Editing a minibinder against a Spirochaetota class II aldolase/adducin domain protein

Target sequence: MAEGILKFTVENRRPGPLLALEDYQGIEAIRSRLWQLRLIGHDKQADVGYGNISQRGSSGGFVISGTQTGHKAILDSGDYVVVDDWDFSHNSVSCTGPCLPSSEALSHAALYRRPDVGGVIHVHSRVLWDGLIKAGTLCTDDHIAYGSEALYRRLADLAGTGTSASPGGSGQAESAPDTGSPDLPLVIVTKGHQDGVFVAGRDLVEAYEAIVSLLG

Starting binder, 65 residues: MSESDEQKRKKVEQNLLFIEMDIEFIKWGLENPEKGDFSPEDIIELFKRIISNAEEAKELIKKLR

Predicted starting complex, target first:
Amino acid sequence: MAEGILKFTVENRRPGPLLALEDYQGIEAIRSRLWQLRLIGHDKQADVGYGNISQRGSSGGFVISGTQTGHKAILDSGDYVVVDDWDFSHNSVSCTGPCLPSSEALSHAALYRRPDVGGVIHVHSRVLWDGLIKAGTLCTDDHIAYGSEALYRRLADLAGTGTSASPGGSGQAESAPDTGSPDLPLVIVTKGHQDGVFVAGRDLVEAYEAIVSLLG
Amino acid sequence: MSESDEQKRKKVEQNLLFIEMDIEFIKWGLENPEKGDFSPEDIIELFKRIISNAEEAKELIKKLR
């Protein structure tokens, strides 16, 4: 899987100012730890980065690691970008920052439809992936490909935000699904994206601690 | 509207967590010099992050009622 290839359209990319340290330092503290654990990284043989991380922004949208950043142990302000808006039906994002957002940006956006989600982590690990499938963890279907509208819709369904009319940007309110929405932190295995696992938490620390707990 | 004392204490706890993570990352880097994409410059950056988190925590403690 070439996770580094963008399959969505970037409609309103603004260069914008670099993020201030306080806007990304907490994200990067956790990302760099995940890099040390080889859950976010770069596959030298395939020449592709894997894994990405985001945090809900204070003014809407979310801050996410940029595309092709997995080879770096430590990112700086040039490697983070704000996703301001998105449209699942047109497979598009609007963003502000010095780089393009992660190829998984719309997968993160799907999970942020839950207003209580404040942080989203996407990691790759064969050991976690195999063990979580065996344990019966929430999974996408194996035919749902990376970077597809079907993936975003399935992630939203599994998170409990439903399949009502085409989802819009972050500002569109939906009627809450039934009280059957799963608790946070939420772990979802992407069967159609080998080794891929998404974890959503009320904040990034909660999501990170869930991953560490799963590592045992 | 100012942050509550509870919110400030939780932020200080987060600063401490991040300091602990960076200390462990530095130790790992010092023990494993052959880790290709991890360099002495990265270790220097981790020390800068520790200092930044410590300064933030100190300023938050000063503001507790």

The target is a class II aldolase/adducin N-terminal domain-containing protein from Spirochaetota. The site is mostly helical, taking in target residues 21 to 36, Val205 and Tyr208, with a loop at Ala73 and Ile74. The binder meets it with two helices and their connecting loop. All structures here are modeled, so read every binding effect as a prediction, not a measurement.

Each variant is compared with the baseline, the best design so far. Edits are always in the binder, and the target's residues are marked as such.

Should Asp37→Leu and Glu56→Arg be adopted, the target is predicted to be held about equally tightly. Loop residue 37 leaves target Trp35 and only grazes target His71 and Ala73. On helix 2, Arg56 gains a hydrogen bond to the backbone of target Glu22, but binder Arg49 loses one to target Ser32. Gains and losses may cancel, and the baseline stays.

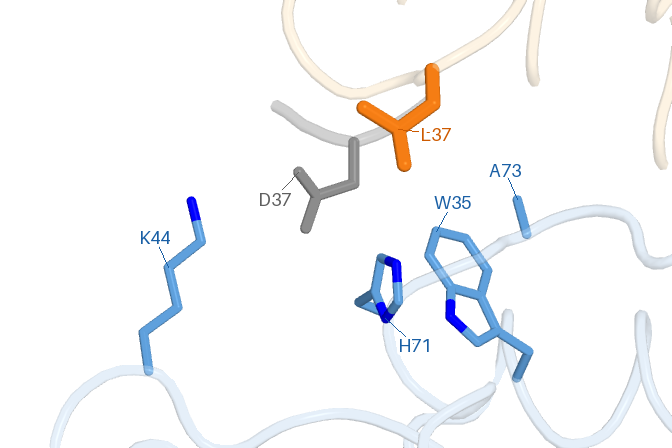
Asp37→Leu near target Trp35, His71 and Ala73, with the old side chain gray, the new one orange and target residues blue. Only one of the repeated predictions is pictured each time, with dashes for its possible hydrogen bonds; the description keeps to bonds found in a majority of the models.

The modeled interface after Leu17→Val and Asp42→Glu is far less stable, with no reliable placement of the binder. Leu17 on helix 1 rests against target Val205, and Asp42 on helix 2 against target Ile74. Valine is shorter and less suited to helices, which may matter, but neither edit is tested alone. Both are dropped.

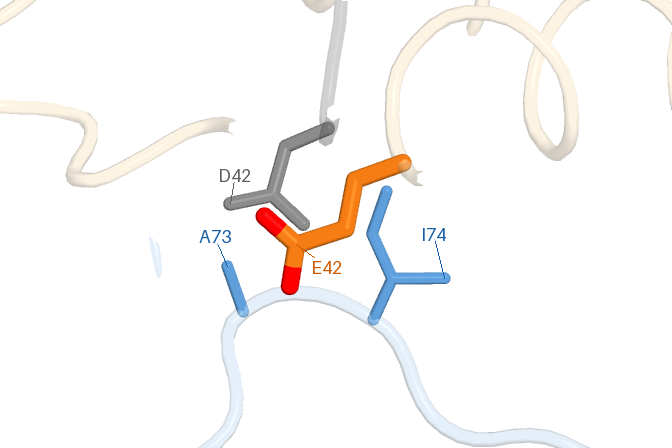
Asp42→Glu beside target Ala73 and Ile74.

Predicted binding after Met21→Glu and Phe25→Leu is sharply reduced, and the complex becomes uncertain. In the baseline, these helix 1 residues cover target Tyr208 and target Ser32, Trp35 and Gln36, respectively. Burying a charge while shrinking the neighboring ring probably undermines that packing. Neither is kept.

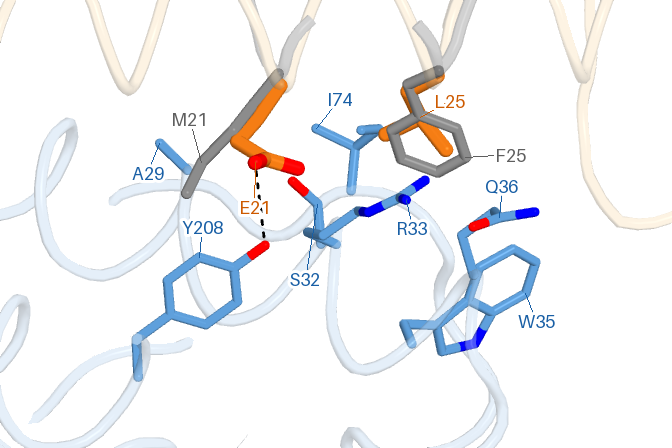
Met21→Glu and Phe25→Leu with target Trp35, Gln36 and Tyr208.

Under Asp42→Ile and Arg49→Leu, predicted affinity goes up. Residue 42 still touches target Ile74. On helix 2, residue 49 gives up a salt bridge to target Glu28 and a hydrogen bond to target Ser32, settling instead against target Leu21, Tyr24 and Gln25. Covering this partly greasy patch may be worth more than the polar pairings. Both edits enter the baseline.

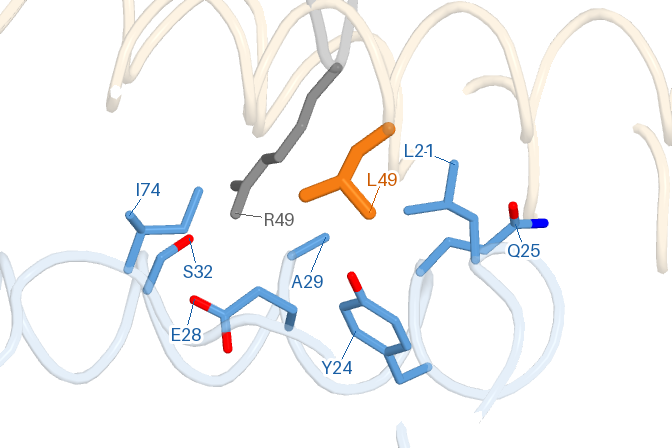
Arg49→Leu among target Leu21, Tyr24, Gln25 and Glu28.

Should Gln14→Phe, Phe18→Val and Phe25→Gln be adopted, the expected hold is far weaker, with no dependable docking. All three sit on helix 1. Phenylalanine cannot replace Gln14's hydrogen bond to target Asp203. Valine offers less bulk against target Gly26, Ala29, Ile30 and Val205, and glutamine removes the ring beside target Trp35. Any could be responsible, and all are discarded.

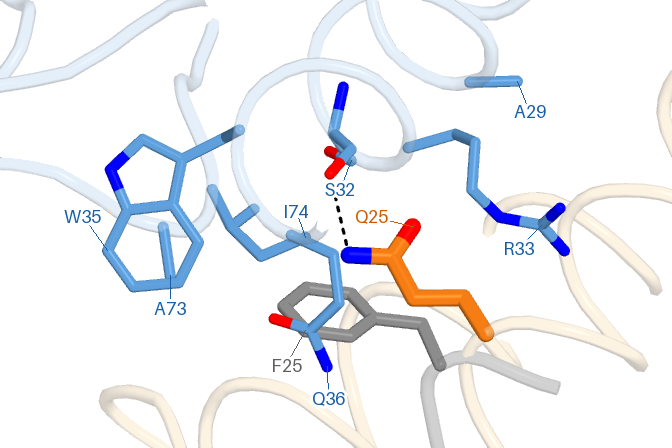
Phe25→Gln near target Ser32, Trp35 and Gln36.

The interface after Glu45→His and Leu46→Asn is predicted to be less stable. On helix 2, His45 reaches target Ile74, while Asn46 abandons that residue to hydrogen-bond with target Gln36. The binder shifts, and its Gln14 loses target Asp203 and Val205. Removing leucine's nonpolar contact may let it slide. The baseline stands.

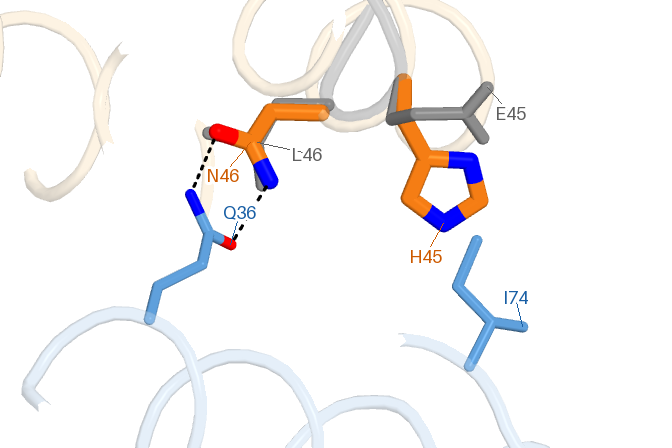
Glu45→His and Leu46→Asn with target Gln36 and Ile74, the old binder laid onto the new pose.

Binding after Lys48→Asp and Ser52→Leu is much reduced in the prediction, which finds no convincing arrangement. On helix 2, Lys48 only brushes target Leu21, whereas Ser52 lies against it and hydrogen-bonds to target Gln25. Leucine cannot make that bond, and aspartate adds negative charge to a binder facing an acidic stretch. Either might hurt, and neither stays.

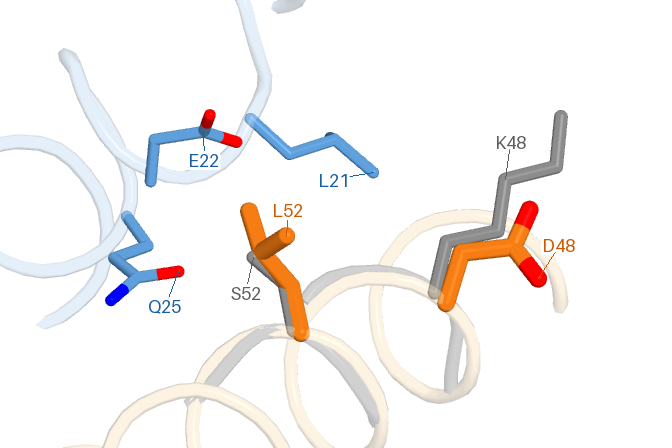
Lys48→Asp and Ser52→Leu, laid onto the baseline pose, with target Leu21, Glu22 and Gln25.

Under Lys35→Glu and Ile42→Asp, computed affinity rises. Loop residue 35 has no persistent target contact either way, and the restored Asp42 touches target Ile74 as isoleucine does. Binder Glu45 gains a hydrogen bond to target Tyr24 and contact with target Ile74, but the edited residues' own contacts do not explain the result. Both edits are kept. The reversal hints that Leu49 supplies the earlier gain.

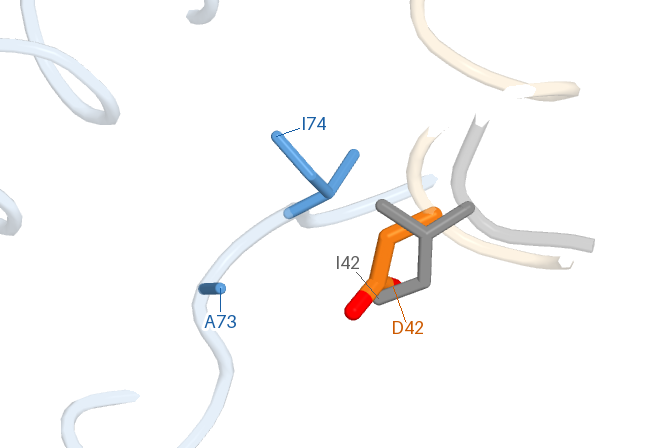
Ile42→Asp beside target Ala73 and Ile74.

Should Lys10→Gln, Asp37→Glu and Ser52→Asn be adopted, the predicted grip is about as tight. Residue 10 on helix 1 loses its salt bridge to target Asp203, and residue 37 leaves target Trp35. Asn52 preserves serine's contacts with target Leu21 and Gln25. The lost interactions seem dispensable, and the baseline is unchanged.

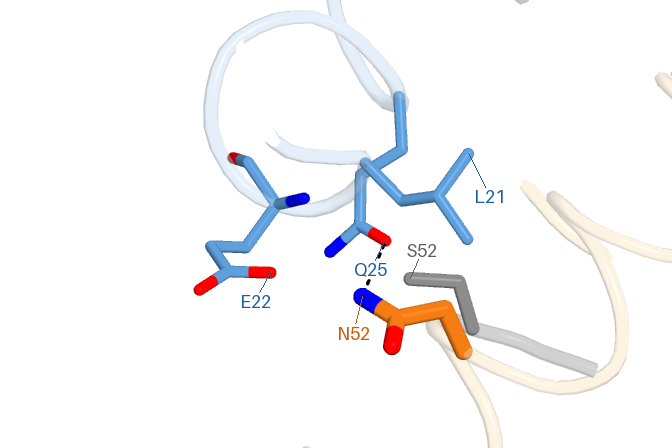
Ser52→Asn with target Leu21, Glu22 and Gln25.

The modeled interface after Phe38→Val and Glu45→Ile is about as stable as before. In the loop, the smaller Val38 no longer reaches target Ala73 or Ile74. Ile45 keeps contact with target Ile74 but cannot hydrogen-bond to target Tyr24. These positions appear tolerant, unless the edits offset each other. Neither is carried forward.

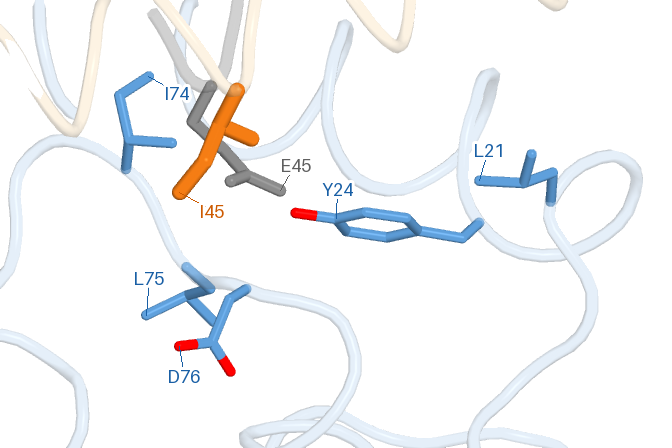
Glu45→Ile near target Tyr24, Ile74 and Asp76.

Predicted binding after Met21→Leu and Glu45→Leu is improved. Binder Leu21 keeps methionine's neighbors, target Ala29, Ile30, Arg33 and Tyr208, perhaps filling the space with less flexibility to lose. Leu45 trades target Tyr24 and Ile74 for target Asp76, and binder Glu35 now forms a salt bridge with target Arg38. The credit cannot be divided, and both leucines join the baseline.

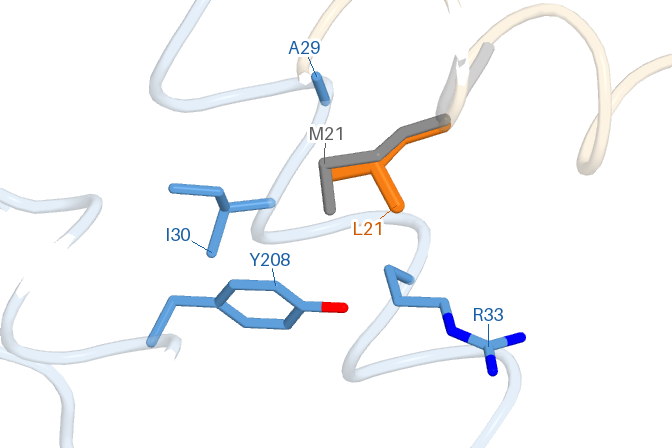
Met21→Leu among target Ala29, Ile30, Arg33 and Tyr208.

Under Phe18→Met and Leu49→Asp, expected affinity falls steeply, and the binder has no trustworthy position. Methionine removes the flat ring over target Gly26 and Ala29. Aspartate replaces the nonpolar contact with target Leu21 and Tyr24 and puts a like charge near target Glu28. Weakening both helices' footing is a likely cause. The baseline stays.

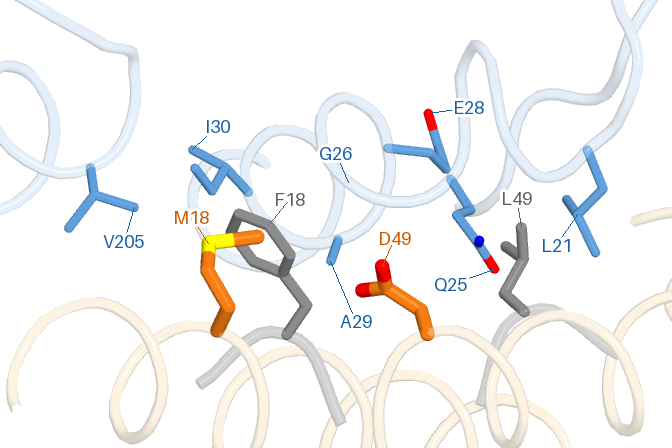
Phe18→Met and Leu49→Asp with target Leu21, Gly26, Glu28 and Ala29.

Should Phe18→Tyr, Trp28→Gln and Ser52→Asn be adopted, the target is predicted to be held more weakly. Tyr18 and Asn52 retain their predecessors' contacts. On helix 1, Gln28 hydrogen-bonds to target Gln36 but loses target Trp35, as does binder Phe25, and the salt bridge to target Arg38 disappears. Removing the large indole is the likeliest cause. None is kept.

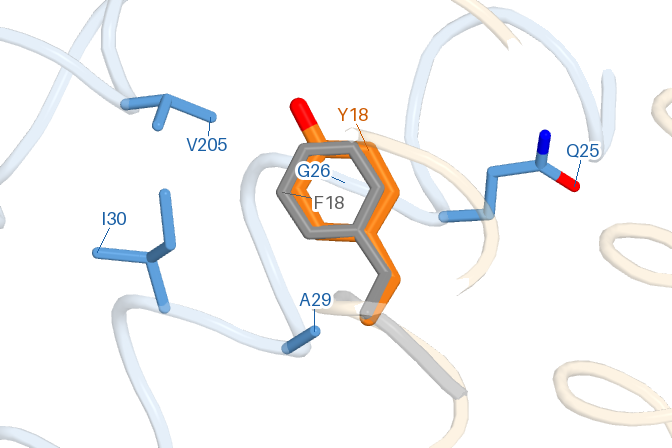
Phe18→Tyr with target Gly26, Ala29, Ile30 and Val205.

The computed interface after Gln14→Gly, Asp22→Glu and Leu45→Glu is far less stable. Gly14 loses target Asp203 and Val205, and glycine tends to loosen helices. Glu22 on helix 1 leans on target Ala29, while residue 45 moves from target Asp76 to Ile74. The binder shifts, and its Trp28 loses target Trp35. Earlier baselines tolerate Glu45, so suspicion falls mainly on the glycine. All three are dropped.

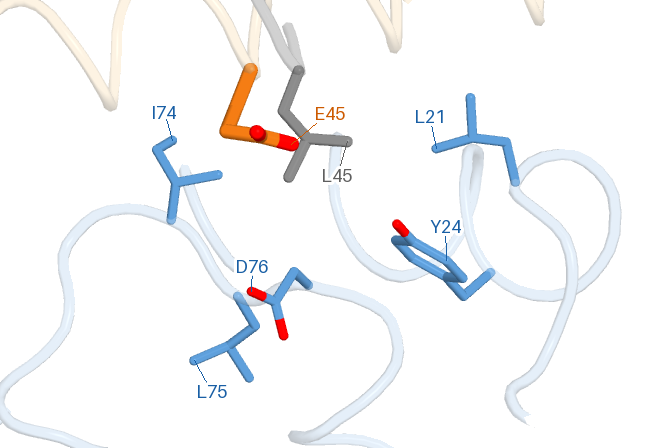
Leu45→Glu near target Tyr24, Ile74 and Asp76.

Binding after Phe18→Tyr, Glu24→Asp and Gly36→Val is predicted to improve. Tyr18 touches the same residues as phenylalanine. Asp24 on helix 1 forms a salt bridge with target Arg33, where glutamate has no lasting contact, and Val36 in the loop rests against target Trp35, which glycine only skims. Since Tyr18 also appears in a weaker variant, these new contacts are the likelier explanation. All three enter the baseline.

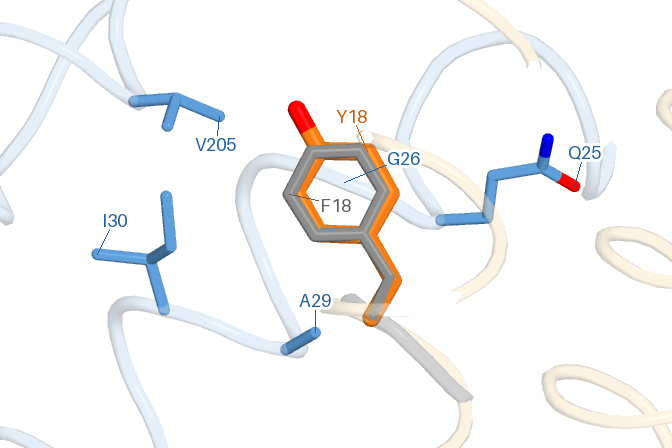
Phe18→Tyr with target Gly26, Ala29, Ile30 and Val205.

Under Arg9→Val and Ser52→Asn, predicted affinity holds roughly steady. Residue 9 on helix 1 stays clear of the target, and Asn52 again keeps target Leu21 and Gln25. Binder Asp24's salt bridge vanishes at no evident cost, which cautions against giving it much credit. The baseline is retained.

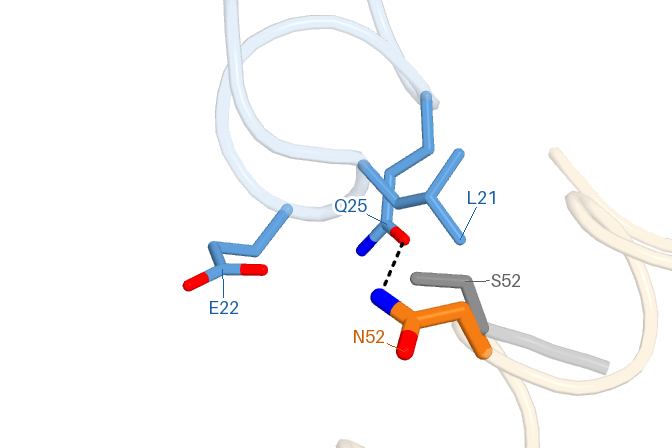
Ser52→Asn with target Leu21, Glu22 and Gln25.

Should Asp42→Thr and Asn53→Tyr be adopted, the modeled hold is far weaker. Thr42 still touches target Ile74. On helix 2, Tyr53 reaches target Ala29 and bonds to the backbone of target Gln25, but lacks asparagine's fuller hydrogen bonding with that residue. Binder Phe38, Leu45 and Leu49 lose contacts too, so the bulky ring may be unseating the helix. Neither edit is kept.

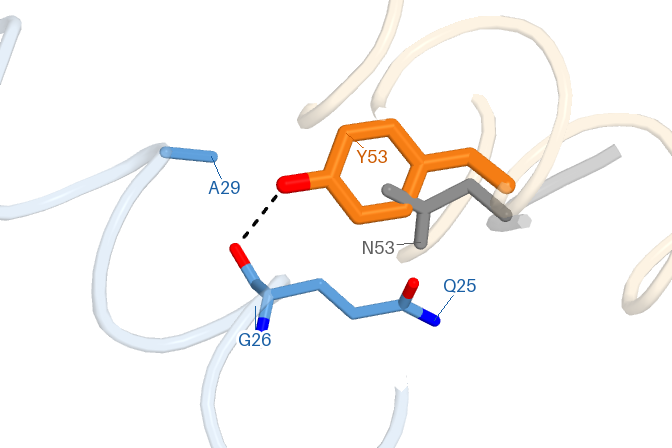
Asn53→Tyr near target Gln25, Gly26 and Ala29.

The best design overall carries Phe18→Tyr, Met21→Leu, Glu24→Asp, Lys35→Glu, Gly36→Val, Glu45→Leu and Arg49→Leu. It is predicted to bind far better than the start, with a confidently modeled interface.

Final sequence: MSESDEQKRKKVEQNLLYIELDIDFIKWGLENPEEVDFSPEDIILLFKLIISNAEEAKELIKKLR

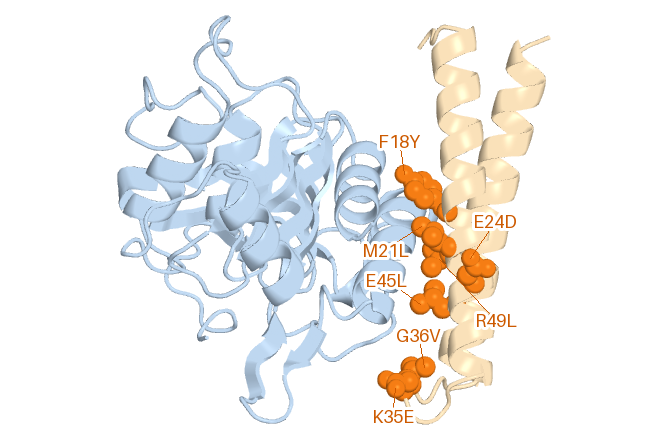
The final complex, target pale blue and binder pale orange, with side chains that differ from the start as orange spheres.

Edits always come in groups here, so single-position lessons are inferences. On binder helix 1, the predictions favor a mostly hydrophobic face: Leu17 against target Val205, an aromatic at 18 over target Gly26 and Ala29, leucine at 21 by target Ile30 and Tyr208, and Phe25 and Trp28 around target Trp35 and Gln36. Gln14 adds a hydrogen bond to target Asp203. On helix 2, they favor Leu46 against target Ile74, Leu49 against target Leu21 and Tyr24, and compact polar residues at 52 and 53 for target Gln25.

At the edges, the predictions lean toward binder Val36, Leu45 and acidic residues facing target Arg33 and Arg38, while binder positions 9, 10, 37 and 38 look forgiving. They disfavor acids at binder positions 21 and 49, loss of the rings at 18, 25 and 28, glycine at 14, and bulky hydrophobic side chains at 52 and 53.